Student: Let me set out the two chains first. The target is the N-acetyltransferase GCN5 from Youngiibacter, possibly one domain of it: MDGYRIVNEPDEGKFFVVTESGERLGEMEYILKDGLITVLHTNLEPVLQGTGMGQKLVDNVADFARDNNFKVNASCFYARKVLAKHADRYADILGPEVEATL
The starting binder is a 76-residue minibinder: DLEREFERVVRAFARYLRRRDGRLPEGEARRRARRYARAAVREFGARDVFEAVRENPERFAEDTLFNVLPDIEASQ

Backbone model:
């Protein structure tokens, strides 16, 4: 994909989609409390449409959870649907709210 | 009815598009929003989309609109 990176900024509670020049074109906001990540929002600039970047953001959150033995819930509609739709891929890190929708 | 629920999705997306681009004419915003709404329903299922729009239309649009590929190539 064309030079986009995903960067976790835990002090802001956000993953960002960033260009090579440092421009932020997408984000996924979360809170972390007691070993549980809750994804609150996902926002992409229009230029990211059709790039699969929303899915990649969820994958990055899942990897962050795996690396730290956290679980992932989502109040954000998009993130919740992606986690639930691909539950076999995320089975090891699904939080209780997502598991309840399966 | 399903048509009323679908039009709520269209309105949510059209409002968001116009909020981002105040110069976008209402007719163009609704035409684009209809394509996005069809894509969202196809991707995520009508029941869940309609429920999300009822709960918080603005939040749904912000979180979803640019995460779906609009159905412009198939429905032109």
């Amino acid at each position: 994909m064309d030079g986009y990176r995903i960067v976790n900024e835990p002090d802001e509670g956000k993953f960002f989609v960033v260009t090579e020049s440092g421009e932020r074109l997408g984000e996924m906001e979360y809170i972390l409390k007691d070993g549980l990540i809750t994804v609150l929002h996902t926002n992409l600039e229009p230029v990211l449409q059709g790039t699969g970047m929303g899915q990649k953001l969820v994958d990055n959150v899942a990897d962050f959870a795996r690396d730290n033995n956290f679980k992932v819930n989502a109040s954000c509609f998009y993130a919740r649907k992606v986690l639930a739709k691909h539950a076999d891929r995320y089975a090891d890190i699904l939080g209780p709210e997502v598991e309840a929708t399966l | 009815d399903l048509e009323r629920e679908f039009e709520r999705v269209v309105r949510a997306f059209a409002r968001y598009l116009r909020r981002r681009d105040g110069r976008l004419p209402e007719g163009e915003a609704r035409r684009r929003a209809r394509r996005y709404a069809r894509a969202a329903v196809r991707e995520f299922g009508a029941r869940d989309v309609f429920e999300a729009v009822r709960e918080n239309p603005e939040r749904f649009a912000e979180d979803t609109l640019f995460n779906v590929l609009p159905d412009i190539e198939a429905s032109q």
How does this design sit on the target?

Tutor: It presents four helices and a loop near its C-terminus. On helices 2, 3 and 4, the binder's Phe44, Val49, Ala52 and Phe60 gather around the target's Phe77, while Asp48 forms a salt bridge with the target's Lys81. Helix 1 brings Tyr16 to Asn43 and Arg20 to Glu45. Along helix 4, Arg59 and Asp63 meet His41, and Phe66 and Asn67 cover Leu44. The loop, with Val68 and Pro70, lies by Gln49. All of this is computed, not measured: a structure prediction model supplies the poses, and its scoring of the interface is what ranks each sequence change.

Student: Take a double mutant first: phenylalanine 66 to tyrosine, on helix 4, with proline 70 to tyrosine, in the loop. How does it compare with the starting design?

Tutor: It is a poorer predicted binder, so the start remains the running best. Tyr66 keeps Phe66's contacts with the target's Leu44, Pro46 and Gln49. Tyr70, however, leaves Gln49 for Gly52 and Gln55, and the backbone hydrogen bond from Val68 to Gln49 disappears. The bulkier residue at 70 may disturb the loop, but the two replacements are not separated here.

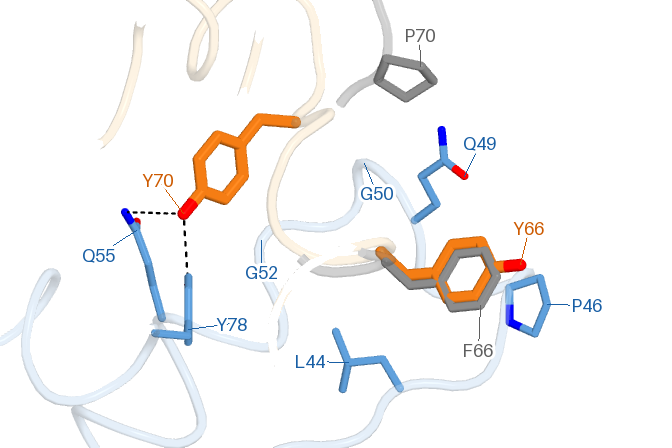
Close-up of phenylalanine 66 to tyrosine and proline 70 to tyrosine, with old side chains gray, new ones orange, and the target's Leu44, Pro46, Gln49, Gly50, Gly52, Gln55 and Tyr78 blue. Throughout, dashed lines are the polar contacts of just the one model drawn; the text goes by what most predictions agree on, which may be fewer bonds.

Student: What about valine 68 to leucine, in the same loop, made on the starting design?

Tutor: This mutant is computed to be favorable and becomes the running best. The contacts don't show why. Residue 68 holds Gln49 through its backbone both before and after, and its side chain stays away from the target. Elsewhere, Arg20 even loses its packing against Pro46.

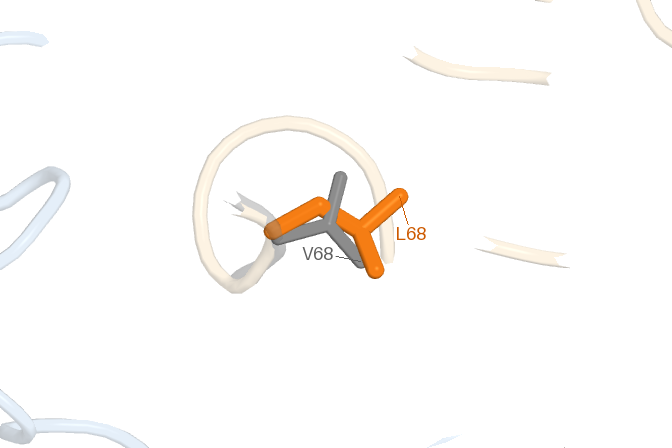
Close-up of valine 68 to leucine, where no target residue is close enough to be drawn.

Student: With Leu68 in place, consider alanine 52 to tryptophan on helix 3.

Tutor: The replacement is computed to be strongly unfavorable, and the running best stands. Ala52 rests against the target's Phe77; with tryptophan there, the model can no longer place the residue reliably. Size is the likely problem: a small methyl group gives way to a large double ring where the helix already lies close to Phe77.

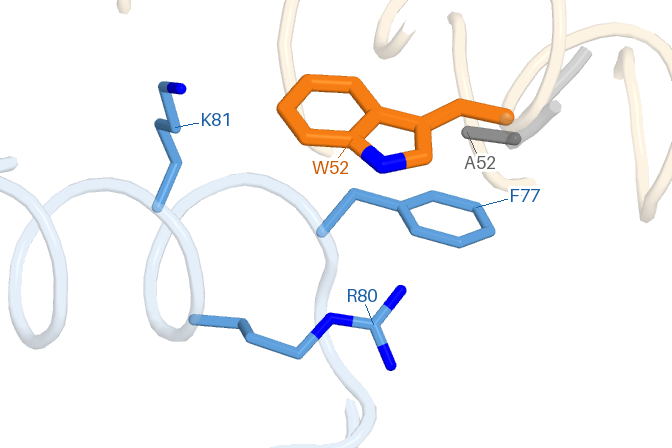
Close-up of alanine 52 to tryptophan, with the target's Phe77, Arg80 and Lys81.

Student: And valine 49 to methionine, also on helix 3?

Tutor: That is a far poorer predicted binder, and it is set aside. Met49 still touches the target's Phe77, as Val49 does, but the neighboring Asp48 loses its own packing there. Perhaps the longer side chain takes up room that the compact valine leaves free.

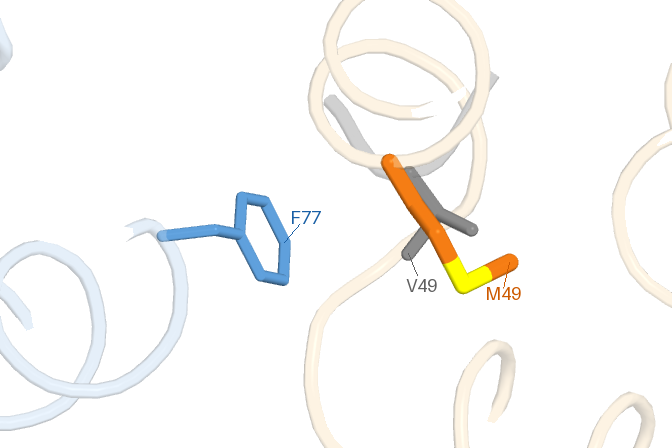
Close-up of valine 49 to methionine, with the target's Phe77.

Student: Leucine 65 to lysine is on helix 4. How does that mutant fare?

Tutor: Much worse than the running best, by prediction, so Leu65 stays. Neither side chain does more than graze the target's Gln49. The losses are nearby: Tyr36 no longer packs on Gln49, and Leu68 drops its backbone hydrogen bond to it. A new contact from Thr64 to Phe77 doesn't make up for this. A plausible reason is that a charged side chain is a poor substitute for a greasy one here.

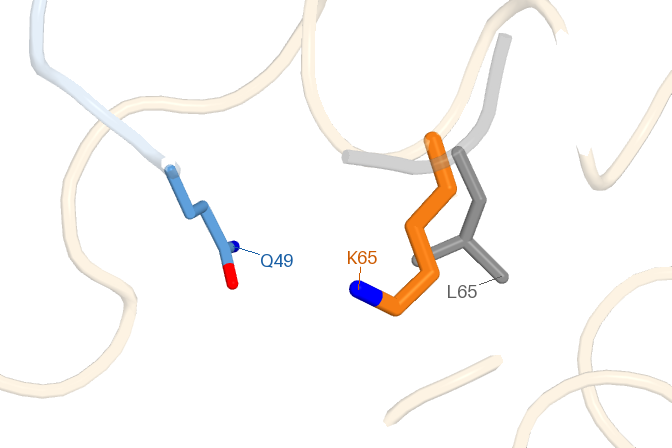
Close-up of leucine 65 to lysine, with the target's Gln49.

Student: What does asparagine 67 to methionine do, two positions further along that helix?

Tutor: It leaves the prediction essentially unchanged, and the mutant isn't carried forward. Asn67 packs on the target's Leu44 and Tyr78; Met67 keeps both and adds Thr42 and Asn43. Hydrogen bonds also appear from Asp63 to His41 and from the backbones of Asp63 and Leu65 to Thr42 and Gln49. Why so many extra contacts bring no gain isn't clear from the contacts themselves.

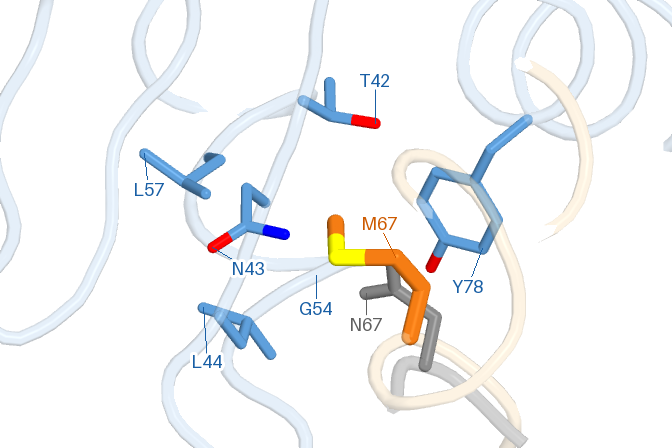
Close-up of asparagine 67 to methionine, with the target's Thr42, Asn43, Leu44, Gly54, Leu57 and Tyr78.

Student: Now proline 70 again, this time to leucine and on its own.

Tutor: It is computed to be highly unfavorable, and the running best keeps its proline. Pro70 only brushes the target's Gln49, whereas Leu70 packs on Leu44, Leu48 and Gln49. Yet Tyr36 loses both its hydrogen bond and its packing at Gln49, and Leu68 loses its backbone bond there. The larger side chain may be gaining its contacts at its neighbors' expense.

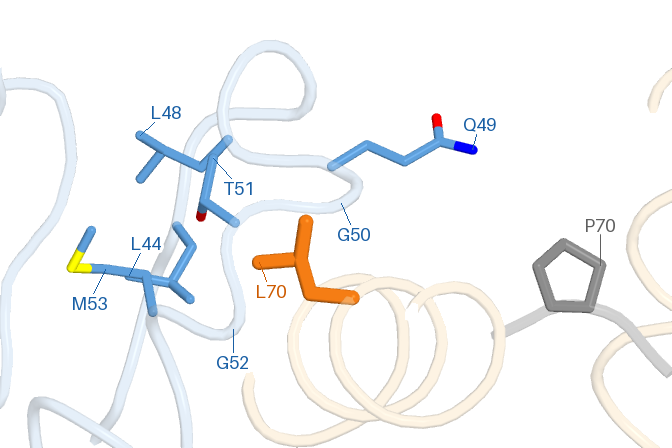
Close-up of proline 70 to leucine, the old binder laid onto the new pose, with the target's Leu44, Leu48, Gln49, Gly50, Thr51, Gly52 and Met53.

Student: Phenylalanine 44 to glycine removes a whole side chain from helix 2. What follows?

Tutor: A far poorer predicted binder, and no change to the running best. Phe44 packs on the target's Phe77, Tyr78 and Lys81, and its backbone bonds to Lys81. With glycine, the model finds no dependable placement for the residue. Glycine has no side chain to cover those three, which probably accounts for the loss.

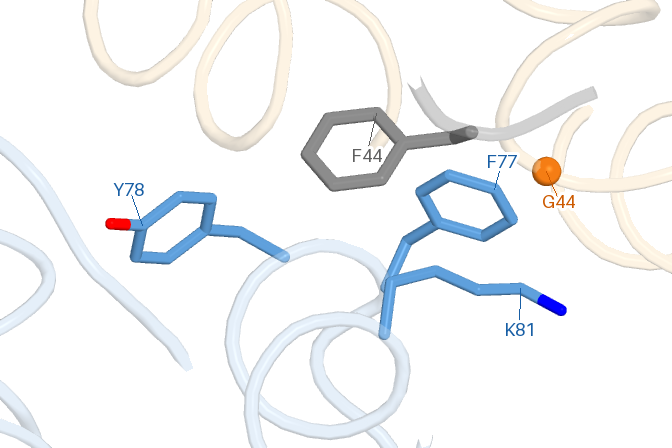
Close-up of phenylalanine 44 to glycine, with the target's Phe77, Tyr78 and Lys81.

Student: How about glutamate 62 to asparagine, on helix 4?

Tutor: This one is computed to be unfavorable, so Glu62 remains. Glu62 reaches the target's Asn43 through its backbone. Asn62 keeps that bond and adds one from its side chain, but Arg59 loses its hydrogen bond to His41. One extra polar contact evidently isn't enough to improve the prediction.

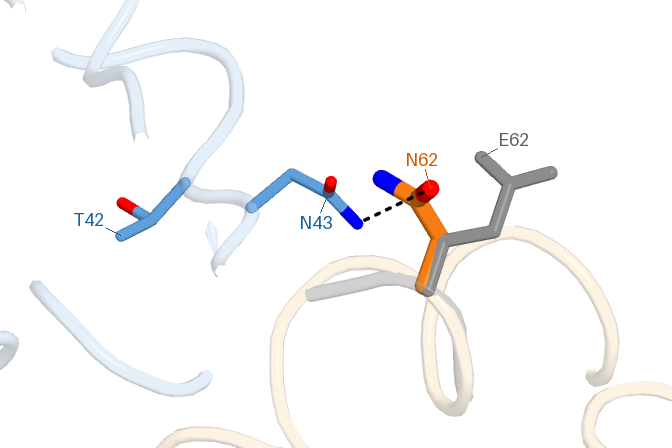
Close-up of glutamate 62 to asparagine, with the target's Thr42 and Asn43.

Student: Here is another pair: glutamate 43 to arginine, on helix 2, and leucine 69 to phenylalanine, in the loop.

Tutor: The pair comes out level with the running best and isn't adopted. Arg43 puts a positive charge near the target's Lys85, which is also positive. Phe69 barely meets Gln49 and Gly50, whereas Leu69 packs on Gly50. Against that, Arg20 packs on Pro46 again, Asp63 bonds to His41, and Leu65's backbone bonds to Gln49. Gains and losses may cancel, but the pair can't show what each replacement does alone.

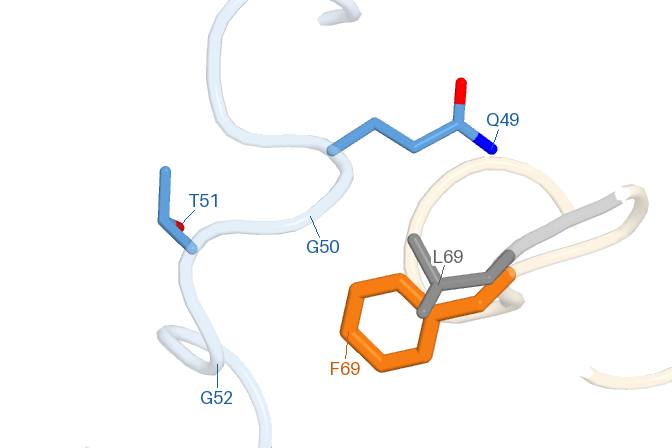
Close-up of leucine 69 to phenylalanine, with the target's Gln49, Gly50, Thr51 and Gly52.

Student: Phenylalanine 44 to leucine is a milder change than glycine. What if it comes with glutamate 62 to glutamine?

Tutor: The double mutant is still a much poorer predicted binder, and both original residues stay. Leu44 keeps Phe77, Lys81 and the backbone bond to Lys81, but no longer packs on the target's Tyr78. Gln62 packs on Asn43 while losing the backbone bond to it. Leucine lacks the flat ring of phenylalanine, which may matter, though the blame can't be divided between the two positions.

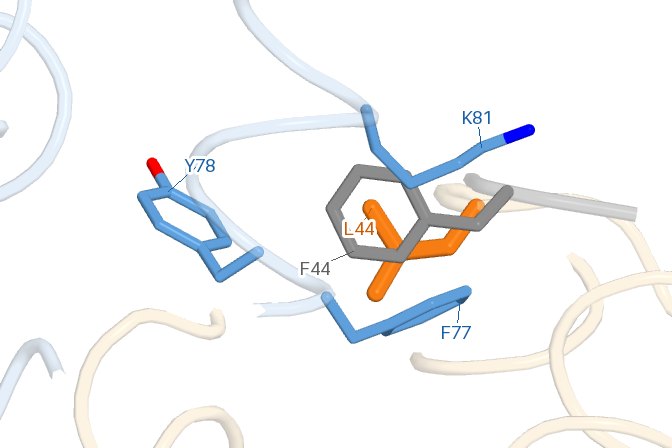
Close-up of phenylalanine 44 to leucine, with the target's Phe77, Tyr78 and Lys81.

Student: Then glutamate 62 to histidine together with asparagine 67 to arginine, both on helix 4?

Tutor: By prediction this is far worse, and the running best is untouched. Glu62's backbone bond to Asn43 and Asn67's packing on Leu44 and Tyr78 both vanish, because the model can't settle either new residue against the target. Arg67 is larger than asparagine and charged, which may suit this spot badly, but His62 could be equally responsible.

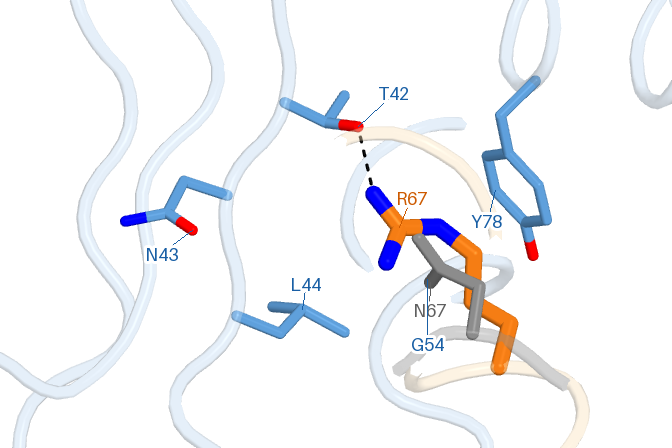
Close-up of asparagine 67 to arginine, with the target's Thr42, Asn43, Leu44, Gly54 and Tyr78.

Student: Phenylalanine 66 to tyrosine returns, now paired with leucine 69 to arginine in the loop. Does it behave differently?

Tutor: Yes, this pair is a better predicted binder, and both replacements enter the running best. Tyr66 holds the target's Leu44 and Pro46 and also packs on Gln49. Arg69 keeps the packing on Gly50 and adds a side-chain hydrogen bond to that residue's backbone. Asp63 gains a bond to His41, and Leu65's backbone one to Gln49. Arginine's polar reach plausibly helps, but the credit belongs to the pair.

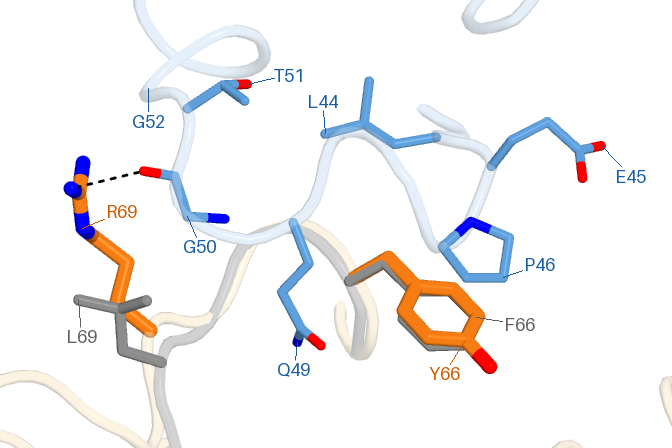
Close-up of phenylalanine 66 to tyrosine and leucine 69 to arginine, with the target's Leu44, Glu45, Pro46, Gln49, Gly50, Thr51 and Gly52.

Student: On that new background, what about phenylalanine 60 to tyrosine, on helix 4?

Tutor: It is computed to be very unfavorable, and Phe60 stays. Both rings pack on the target's Phe77, but with tyrosine the backbone bonds from Leu65 and Leu68 to Gln49 are lost. The added hydroxyl is polar, and it may be unwelcome beside a greasy aromatic ring.

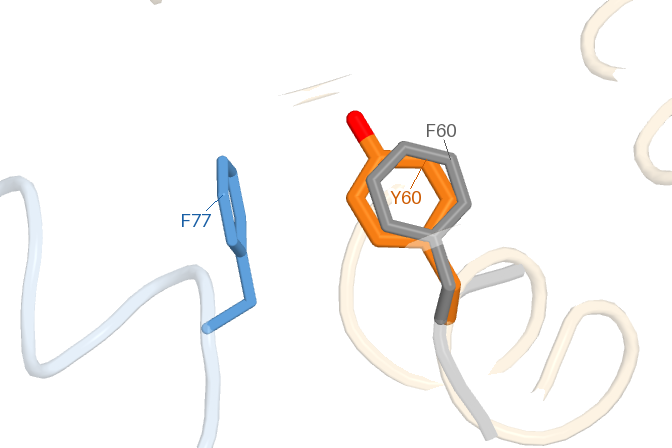
Close-up of phenylalanine 60 to tyrosine, with the target's Phe77.

Student: Tyrosine 16 to lysine is on helix 1, away from that cluster. How does it do?

Tutor: It is a poorer predicted binder, so Tyr16 is kept. Tyr16 hydrogen-bonds to the target's Asn43; Lys16 hardly reaches it. The backbone bonds from Glu62 to Asn43 and from Leu65 and Leu68 to Gln49 go too, while Thr64 gains packing on Phe77. Lysine is polar as well, but its flexible charged chain seems a poor stand-in for tyrosine's ring and hydroxyl.

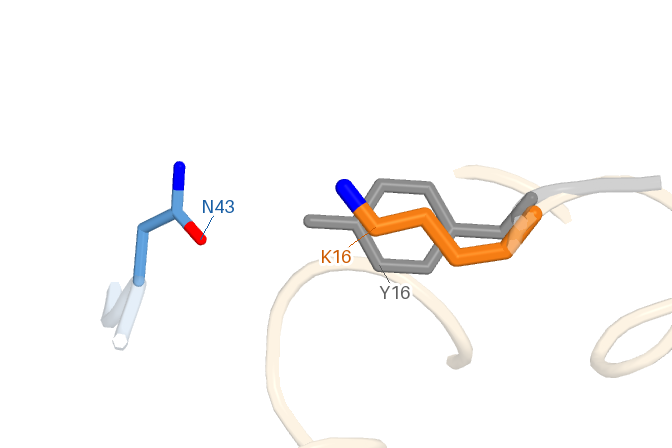
Close-up of tyrosine 16 to lysine, with the target's Asn43.

Student: Back to position 60: phenylalanine to isoleucine keeps it greasy. Is that enough?

Tutor: Not by prediction; the mutant is plainly worse, and the running best holds. Ile60 still packs on the target's Phe77, and Thr64 gains contacts with Phe77 and Tyr78. But Asp63 loses its bond to His41, and the backbone bonds from Leu65 and Leu68 to Gln49 disappear. Together with the tyrosine result, this suggests that position 60 suits a ring without a polar group.

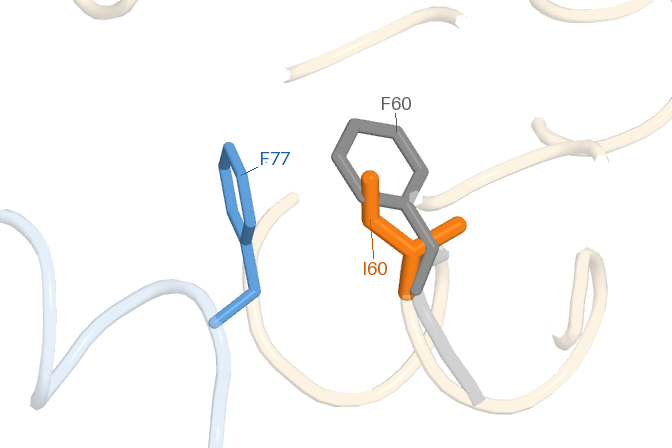
Close-up of phenylalanine 60 to isoleucine, with the target's Phe77.

Student: Glutamate 62 has been tried as asparagine, and in pairs as glutamine and histidine. What about tyrosine, alone?

Tutor: Tyrosine is computed to be favorable here, and the mutant becomes the running best. The backbone bond to the target's Asn43 survives, and the new side chain packs on His41 and Asn43. Nearby, Arg59 gains packing and a hydrogen bond at Ser75. A broad aromatic surface probably covers this patch better than glutamate's charged chain, which makes no side-chain contact.

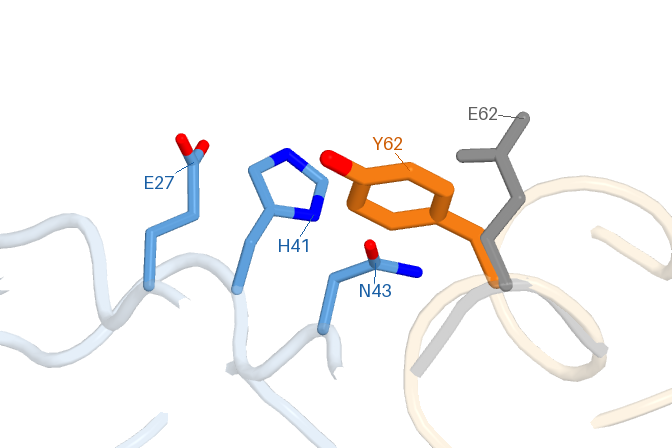
Close-up of glutamate 62 to tyrosine, with the target's Glu27, His41 and Asn43.

Student: And with Tyr62 in place, aspartate 48 to isoleucine on helix 3?

Tutor: That mutant is a far poorer predicted binder, and Asp48 is retained. Asp48 packs on the target's Phe77 and forms the salt bridge with Lys81. Ile48 has no reliable placement. Isoleucine can't pair with a positive charge, which likely explains much of the drop.

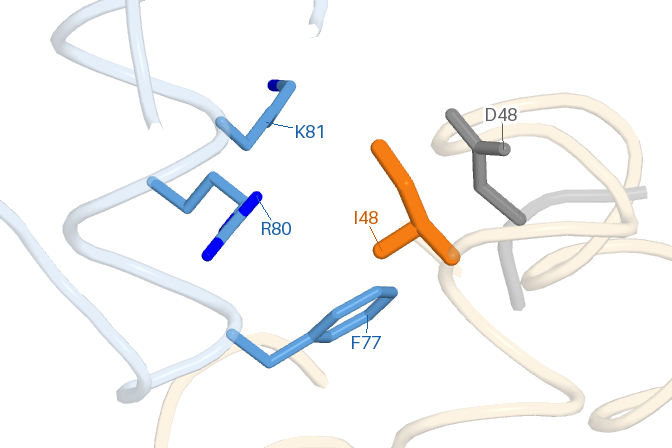
Close-up of aspartate 48 to isoleucine, with the target's Phe77, Arg80 and Lys81.

Student: So which design stands as the overall best?

Tutor: The one carrying tyrosine 62, tyrosine 66, leucine 68 and arginine 69, which is predicted to be far better than the start: DLEREFERVVRAFARYLRRRDGRLPEGEARRRARRYARAAVREFGARDVFEAVRENPERFAYDTLYNLRPDIEASQ

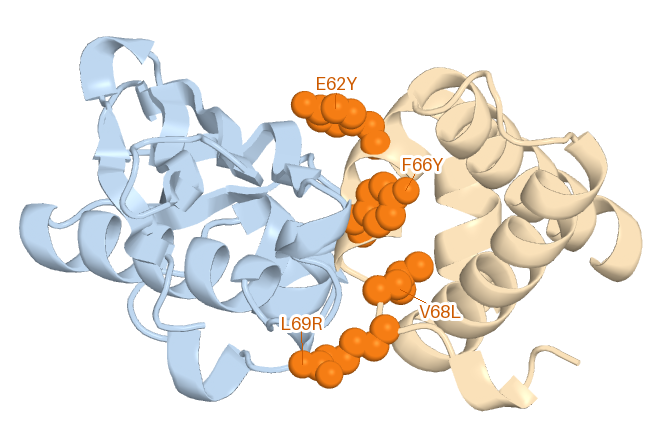
The whole final complex, with the target pale blue, the binder pale orange, and the side chains that differ from the start shown as orange spheres.

Student: What, then, does this target want from a binder?

Tutor: The predictions favor a close, greasy fit around the target's Phe77. Position 60 wants phenylalanine, since both tyrosine and isoleucine do worse alone. Position 44 wants it too: glycine fails alone, though leucine was tested only in a pair. Helix 3 should keep compact residues, valine at 49 and alanine at 52, and a negative charge at 48 for Lys81.

Around His41 and Asn43, tyrosine suits positions 16 and 62. At 62, asparagine is worse alone, while glutamine and histidine were tried only in losing pairs. At 67, asparagine and methionine are about equal; arginine is doubtful, again only from a pair.

Near Gln49 and Gly50, the predictions favor keeping leucine at 65, not lysine, and leucine over valine at 68, for reasons the contacts leave open. Tyrosine 66 and arginine 69 are favored together, with their separate shares unknown. Proline at 70 is best left alone: leucine there is much worse, and tyrosine belonged to a losing pair.

The main things to avoid are bulk against helix 3, polar groups or lost rings at Phe77, and judging a replacement by its contact list alone. Leucine 70 gains contacts and still fares badly.